# A nanobody against the T4 anti-sigma factor

The binder covers a mostly helical surface of the 10 kDa anti-sigma factor of phage T4, where exposed isoleucines and phenylalanines form a hydrophobic patch with a charged rim.

Target: MNKNIDTVREIITVASILIKFSREDIVENRANFIAFLNEIGVTHEGRKLNQNSFRKIVSELTQEDKKTLIDEFNEGFEGVYRYLEMYTNK

Starting nanobody: EVQLVESGGGVVQPGGSLRLSCAASGFTLSNHPVYWYRQAAGIERELIATIFKKGHTLYVDSVKGRFTISRDNSENTMYLQMNSLRAEDTGLYYCARSNGSDWYFDYWGQGTLVTVSS

Here is the predicted structure of the unmutated complex.
């Protein structure tokens, strides 16, 4: 069973690759990004992502989990994390 | 520890084909997204293709339909099949993966030279 942080780590990795490919357009749109994640086989607790589970997974990260991810990404990918936060602040 | 060794480059005429290889050691290719870069003289490295852990692929528009990335997990080797080559494809080709502890920084080798001469 993956923790929320492990799923978010994978999500951020995919987003960073999309940005490297100049496909920030996919990352900017929550529905398109979730569809892409499902297409390439990203799951949480063995299940495909949907809008509700995606929001819940990201919104339930603790500040300690966020700090851990930022440290792992280093300075270069704070923008990716901003997209994830944007998707949860509706 | 992590090592990527590119091979298969050479000189080819426009419209020709080449197949590049990327032999990996120190990690398992299928556990990471891996990708190909290229770099022409005086230009920054250009990311051109990736294969994700589960086999889904992405290409930049300039190579889409002409290049095919694949991997052979039993040989821990990734490939780039390049068809319909053009002069602008000339460059040094690198395979790469992200650094697991710094997801921004990539590992790559010395590259393999592709020259498309008219």
């Amino acid at each position: 069973m993956n923790k929320n942080i492990d799923t978010v780590r994978e999500i951020i990795t995919v987003a960073s690759i999309l940005i490297k490919f100049s496909r920030e357009d996919i990352v900017e749109n929550r529905a398109n990004f979730i569809a892409f994640l499902n297409e390439i086989g990203v799951t949480h607790e063995g299940r495909k992502l949907n809008q509700n589970s995606f929001r819940k997974i990201v919104s339930e990260l603790t500040q300690e989990d966020k700090k851990t991810l930022i440290d792992e990404f280093n300075e270069g990918f704070e923008g990716v994390y901003r997209y994830l936060e944007m998707y949860t602040n509706k | 520890e992590v090592q990527l060794v590119e091979s298969g480059g050479g000189v080819v005429q426009p419209g020709g084909s080449l197949r590049l290889s990327c032999a990996a050691s120190g990690f398992t290719l299928s556990n990471h997204p891996v990708y190909w870069y290229r770099q022409a003289a005086g230009i920054e490295r250009e990311l051109i293709a990736t294969i994700f852990k589960k086999g889904h692929t992405l290409y930049v528009d300039s190579v889409k339909g002409r290049f095919t990335i694949s991997r052979d997990n039993s040989e821990n080797t990734m490939y780039l099949q390049m068809n319909s080559l053009r002069a602008e494809d000339t460059g040094l080709y690198y395979c790469a993966r992200s650094n697991g502890s710094d997801w921004y920084f990539d590992y790559w080798g010395q590259g393999t030279l592709v020259t498309v001469s008219s």

Numbering runs sequentially along each chain. Initially, binder CDR2 and nearby framework cover target I17, F21, F36 and I40, while CDR3 reaches target R9, K20 and F73. Every structure, gain, loss and tie here is computed rather than measured. Each variant is compared with its parent, the best design so far, and edits carry forward only where stated.

## 1. D102→N/W103→P/D106→F

Binder D102 grazes target E72–N74, W103 rests on target R9 and F73, and D106 forms a salt bridge with target K20. The edits are predicted to be neutral. N102 hydrogen-bonds to the target's E72 backbone and P103 meets its T13 and F73, perhaps offsetting the lost bridge.

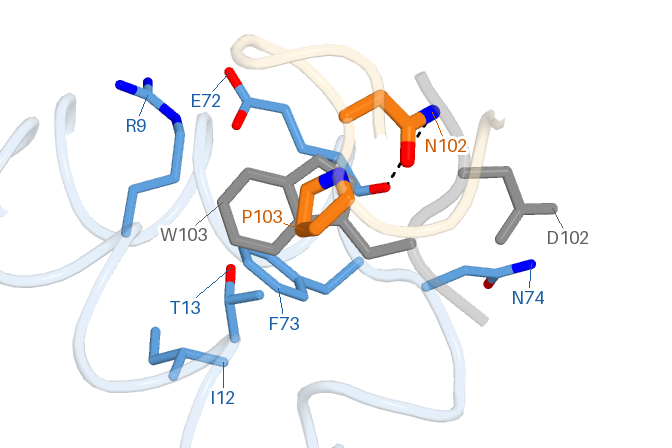
W103→P/D102→N near target R9, T13, E72 and F73, with old side chains gray, new ones orange and target residues blue. Each close-up shows one of several predicted models, with close polar atoms joined by dashes; the text goes by what most predictions agree on, which may be fewer bonds.

## 2. Y35→Q/F52→M/D102→V

Binder F52 lies against target I17, F36 and I40, while Y35 and D102 make only glancing contact. Predicted affinity decreases. No reliable pose emerges, so the loss of the central aromatic ring is only a suspected cause.

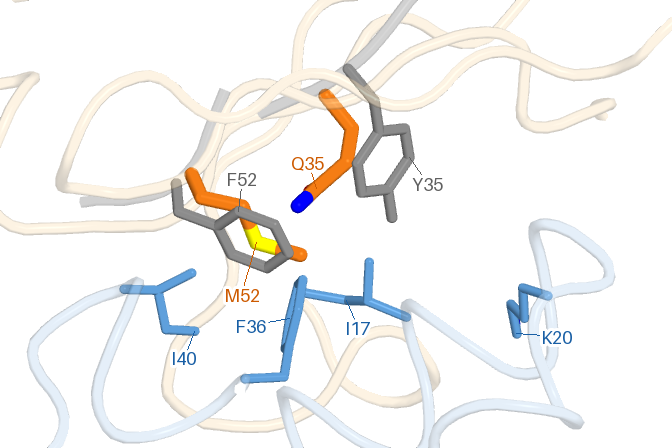
F52→M/Y35→Q with target I17, K20, F36 and I40.

## 3. L58→F/D102→N/Y104→S

Binder L58 touches target F21 and F36; D102 and Y104 are peripheral. This variant is inferior by the score. F58 adds target L18 and N102 bonds to the target's E72 backbone, but binder F52 loses target F36 and W103 loses target F73. Those losses may outweigh the gains.

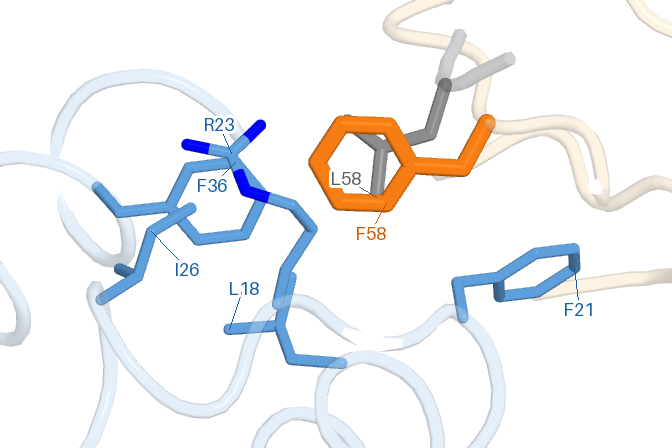
L58→F beside target L18, F21 and F36.

## 4. H56→Y/D102→N/W103→P

Binder H56 sits on target F36, E39 and I40, hydrogen-bonding to E39; W103 contacts target R9 and F73, with D102 at the margin. By the model, the variant is probably less likely to bind. The pose shifts, Y56 lacks the hydrogen bond, and N102 and P103 hardly reach the target, suggesting a looser CDR3.

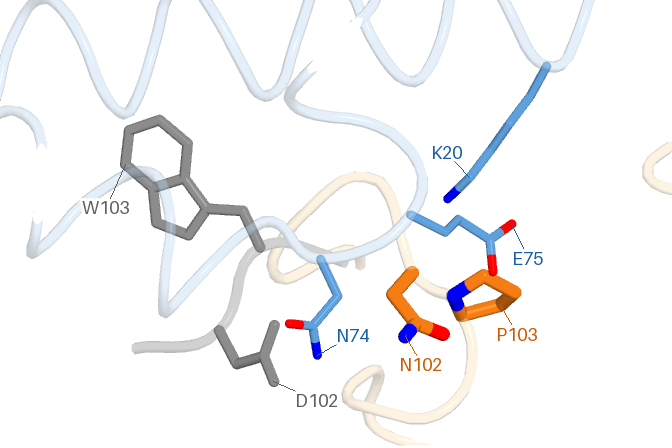
W103→P/D102→N near target K20, N74 and E75, with the old binder laid onto the new pose.

## 5. H56→Y/S101→R/Y104→S

Binder H56 bonds to target E39, while S101 skims target E72 and Y104 skims target K20 and F73. Predicted affinity decreases sharply. The binder cannot be placed with confidence, so contacts offer no explanation.

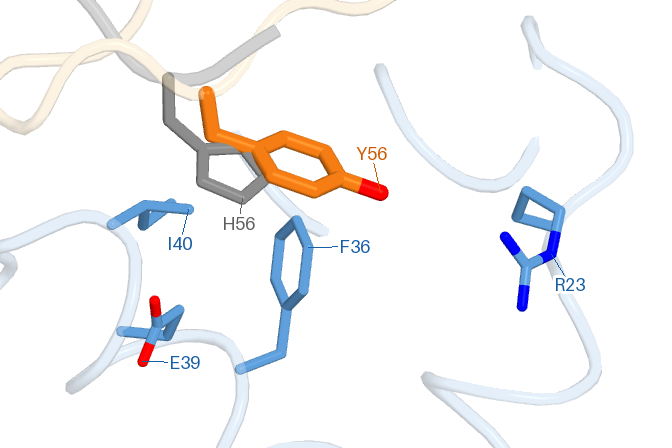
H56→Y with target F36, E39 and I40.

## 6. P33→I/K54→T/S101→R

Binder P33 touches target I17, K54 only brushes target I40 and G41, and S101 skims target E72. The variant is slightly superior by the score and becomes the parent. I33 keeps the I17 contact, T54 nestles against target I40 and bonds to its backbone, and R101 lies along target E72 and F73. A short hydroxyl side chain plausibly suits that exposed backbone better than a flexible lysine.

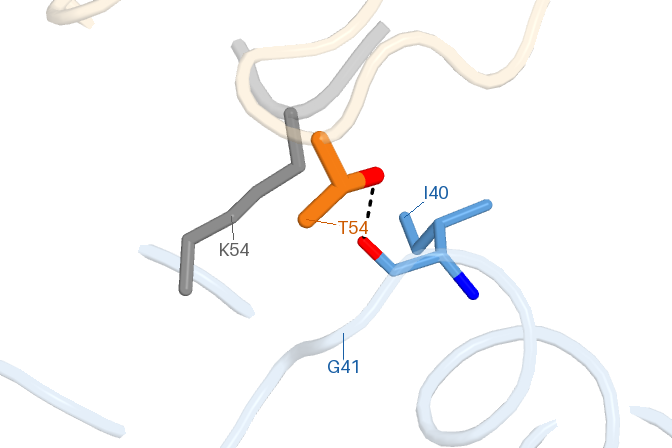
K54→T beside target I40 and G41.

## 7. K53→R/G100→I/W103→P

In this parent, binder K53 grazes target E10, the G100 backbone bonds to target T13, and W103 spans target K20 and E75–F77. The combination is predicted to be deleterious. R53 gains a salt bridge to E10, I100 meets target R9, and P103 touches target T13, F73 and F77. Losing hydrogen bonds to T13 and the E75 backbone may cost more.

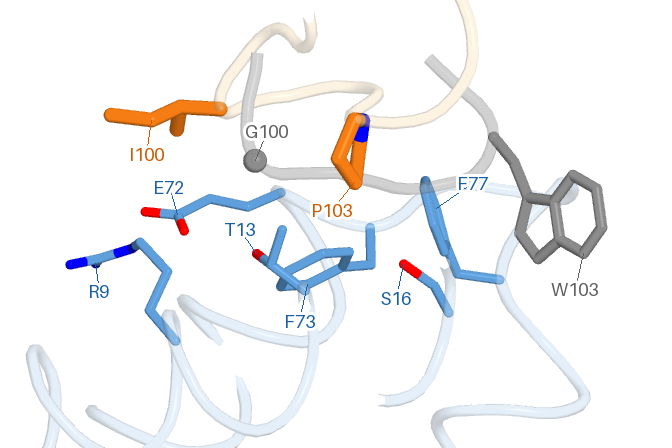
W103→P/G100→I near target R9, T13, F73 and F77, with the old binder superposed on the new pose.

## 8. H56→F/R101→D/D102→I

Binder H56 covers target F36, E39 and I40, R101 meets target E72 and F73, and D102 touches target K20. Predicted affinity is essentially unchanged. F56 covers the same patch, D101 retains F73, and I102 spreads over target S16, I17 and K20. Binder T54 loses its backbone bond, possibly cancelling any gain.

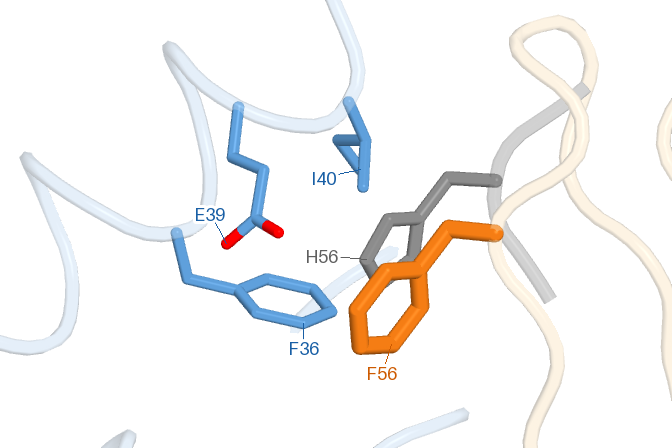
H56→F against target F36, E39 and I40.

## 9. H56→F/G100→E/D102→V/W103→H

Binder H56 occupies the patch around target F36, G100 bonds to target T13, and D102 and W103 both contact target K20. Predicted affinity decreases slightly. F56 keeps its neighbours, V102 meets target E72, and H103 bonds to target K20, F73 and E75. However, E100 lacks the T13 bond and binder K64 approaches target R23, a possible repulsion.

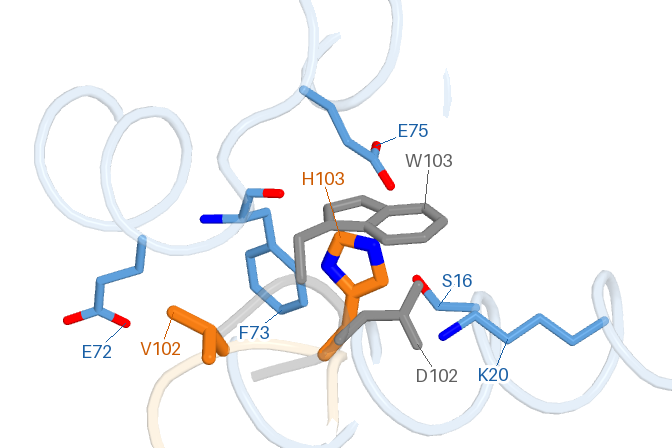
W103→H/D102→V near target K20, E72, F73 and E75, with the old binder overlaid on the new pose.

## 10. L58→F/Y59→E/D102→Y

Binder L58 contacts target F21 and F36, Y59 brushes the same F21, and D102 touches target K20. The variant ties with its parent by the score. F58 adds target L18 and R23, E59 stays marginal, and Y102 meets target E72. Lost contacts at binder Y35, L47 and T54 may balance these additions.

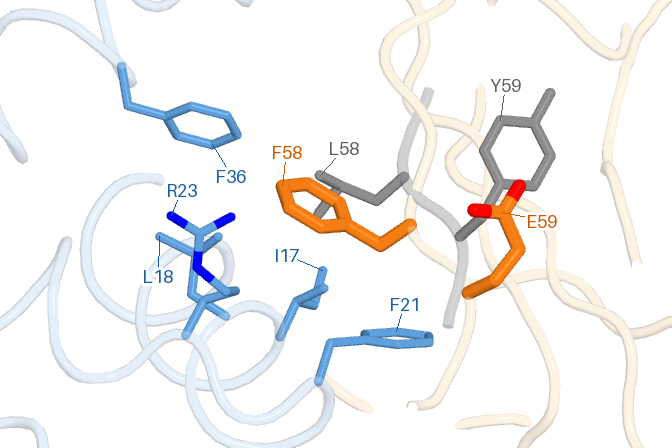
L58→F/Y59→E near target L18, F21, R23 and F36.

## 11. V34→M/K53→Y/H56→I/D102→R

Binder V34 has no stable target contact, K53 grazes target E10, H56 covers target F36, E39 and I40, and D102 touches target K20. Predicted affinity increases greatly, making this the parent. Y53 both leans on and hydrogen-bonds to E10, I56 keeps the same patch, R102 meets target F73, and M34 remains out of contact. Binder T54 adds a bond to the target's E39 backbone. A better-seated CDR2 is a reasonable explanation, though no edit is isolated.

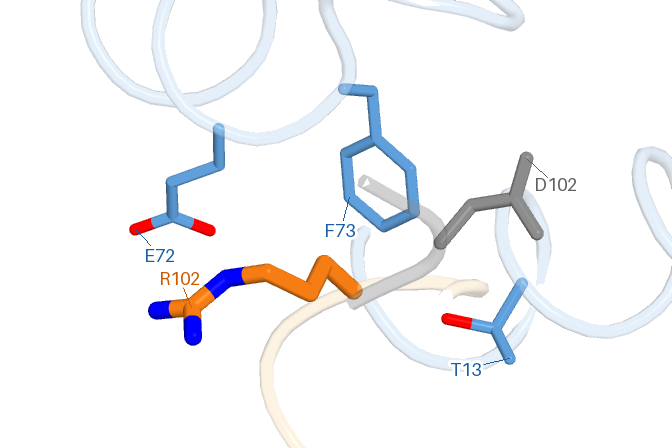
D102→R near target T13, E72 and F73, with the old binder laid onto the new pose.

## 12. H32→Y/N99→R/W103→P

Binder H32 and N99 make no lasting contact, while W103 now lies across target T13, S16, K20 and F73. The model finds binding about equally likely. Y32 and R99 stay unengaged and P103 meets target E72 and F73. Binder Y53 gains target I40 and G41, perhaps compensating for proline's smaller footprint.

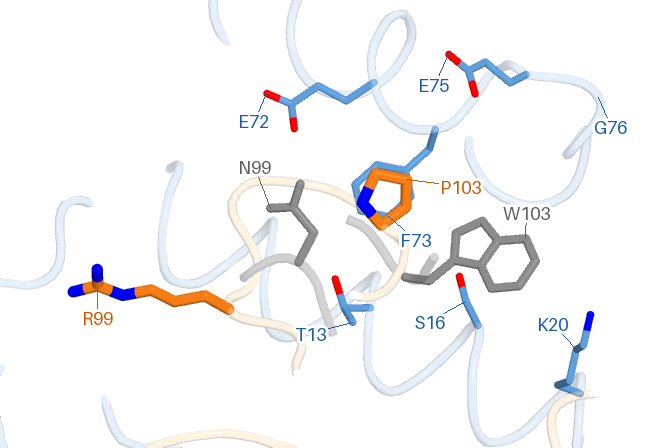
W103→P/N99→R near target S16, K20, E72 and F73.

## 13. Y53→L/L58→Y/W103→N

Binder Y53 bonds to target E10, L58 touches target F21, and W103 spans target T13, S16, K20 and F73. The result is far inferior by the score. Y58 adds target L18 and F36, but L53 and N103 scarcely reach the surface. Removing both aromatic anchors probably accounts for the drop.

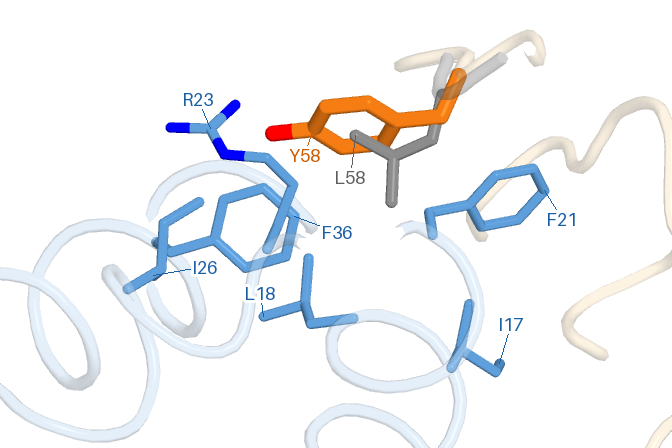
L58→Y beside target L18, F21 and F36.

## 14. I33→Y/Y59→L/R101→S/W103→I

Binder I33 touches target I17 and W103 lies between target K20 and F73; Y59 and R101 are marginal. The predicted effect is neutral. Y33 bonds to target E10 and contacts target V14, while L59 and S101 remain peripheral. I103 meets target F73 and F77, suggesting that a smaller hydrophobic residue can serve here.

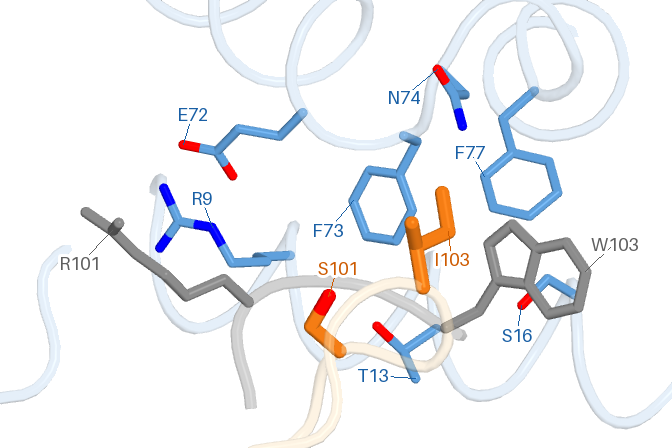
W103→I/R101→S near target T13, F73 and F77.

## 15. N99→R/W103→P/D106→F

Of these binder residues, only W103 steadily engages the target, at T13, S16, K20 and F73. The edits are predicted to be beneficial, and the variant becomes the parent. P103 sits on target E72 and F73, while binder Y104 now bonds to target S16 and leans on target K20, apparently taking over ground the tryptophan held. Variant 12 shares the first two edits, which points to adding F106 or retaining H32. Any effect seems indirect, since neither makes a steady contact.

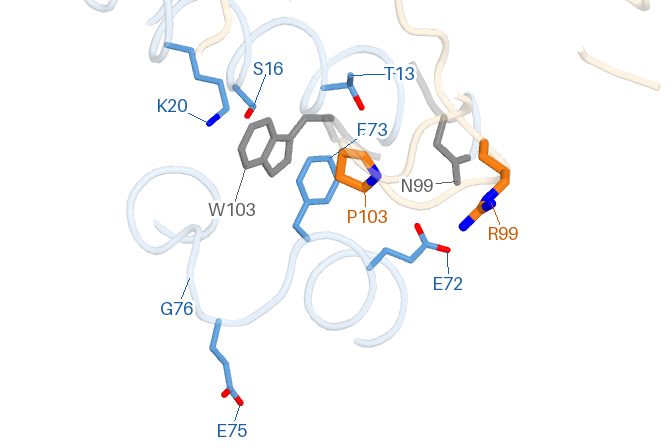
W103→P/N99→R with target T13, S16, K20, E72 and F73.

## 16. T50→V/F52→I/R101→K

Binder T50 touches target F21, F52 spans target I17, F36 and I40, and R101 pairs with target D6. By the model, this variant is less likely to bind. V50 and K101 preserve their contacts, but I52 keeps only I40, and binder L47, Y53 and T54 also lose interactions. Isoleucine seems too small to replace the ring.

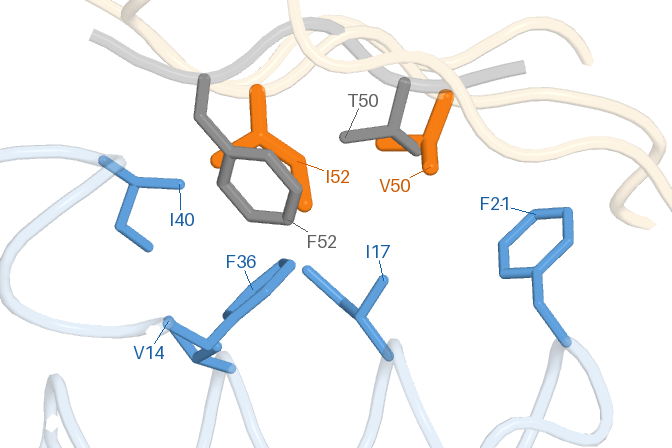
F52→I/T50→V among target I17, F21, F36 and I40.

## 17. Y53→R/I56→Y/G100→P/Y104→S

Binder Y53 bonds to target E10, I56 covers target F36 and I40, G100 is unengaged, and Y104 holds target S16, I17 and K20. Predicted affinity decreases. R53 forms a salt bridge with E10, Y56 adds target E39, and P100 stays free. The likely costs are that S104 abandons the tyrosine's site and binder T54 loses its bonds to I40.

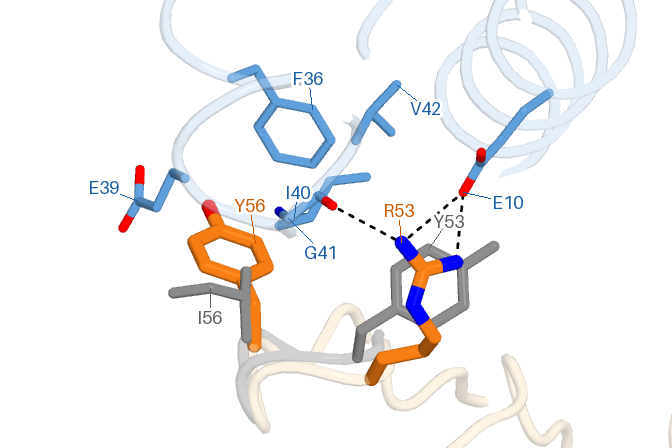
Y53→R/I56→Y near target E10, F36, E39 and I40.

## 18. I56→T/L58→Q/R102→N

Binder I56 rests on target F36 and I40, L58 on target F21, and R102 on target E72. These edits are predicted to be deleterious. T56 bonds to target E39, Q58 adds target L18, and N102 bonds to the E72 backbone, yet binder T54 loses its bonds to I40. Polar groups may also be costly to bury on this greasy patch.

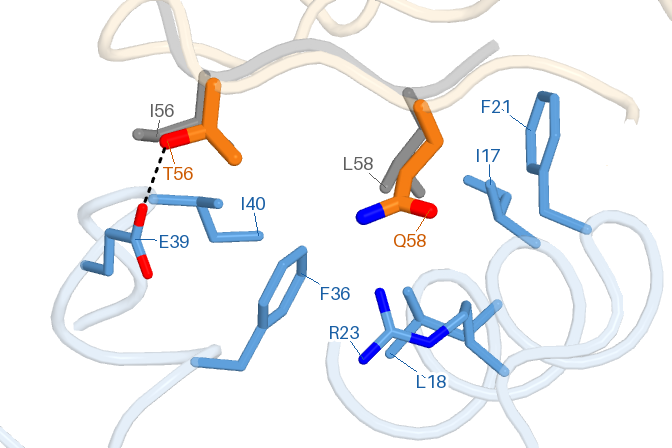
I56→T/L58→Q near target L18, F21, F36, E39 and I40.

## 19. Y35→M/Y53→Q/T54→H

Binder Y35 touches target I17, Y53 bonds to target E10, and T54 grips the target backbone at E39 and I40. Predicted affinity decreases steeply. M35 and Q53 largely disengage, while H54 stays in contact without the hydrogen bonds. Dismantling this CDR2 network is the probable cause, though the lost I17 contact may contribute.

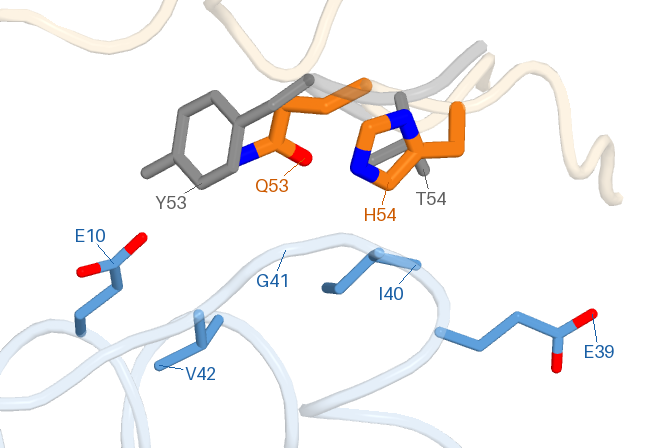
T54→H/Y53→Q near target E10, E39, I40 and G41.

## What the predictions favor

The best design is variant 15, far superior to the start by the score and with a confidently modelled interface. It carries P33→I/V34→M/K53→Y/K54→T/H56→I/N99→R/S101→R/D102→R/W103→P/D106→F.

Final sequence: EVQLVESGGGVVQPGGSLRLSCAASGFTLSNHIMYWYRQAAGIERELIATIFYTGITLYVDSVKGRFTISRDNSENTMYLQMNSLRAEDTGLYYCARSRGRRPYFFYWGQGTLVTVSS

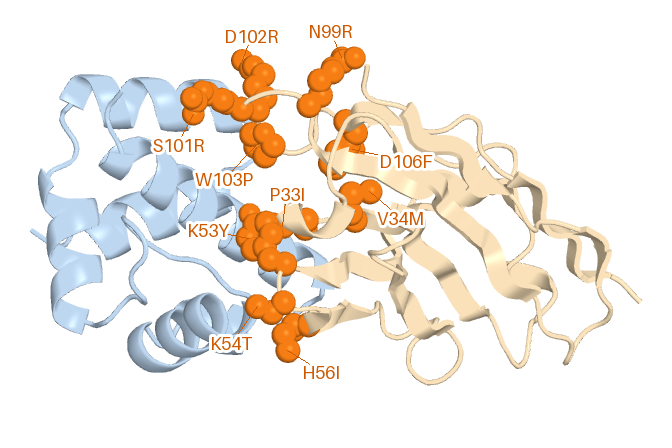
The final complex, with the target pale blue, the binder pale orange and side chains that differ from the start as orange spheres.

The predictions favor hydrophobic cover for target I17, F21, F36 and I40: an aromatic ring at binder 52, flanked by aliphatic I56 and L58 and supported by I33, Y35 and framework L47 and V60. At the rim they favor side chains that both pack and hydrogen-bond, namely binder Y53 at target E10, T54 at the target's E39–I40 backbone, and Y104 at target S16 and K20. Binder 101–103 are more permissive, with proline at 103 appearing in both gains and losses.

Because the edits come in groups, individual roles remain inferences. Still, the predictions argue against removing the ring at binder 52, replacing Y53 or T54, putting tyrosine at 56 or serine at 104, and making 56 and 58 polar together. A new salt bridge at the rim does not appear to repay the loss of these anchors.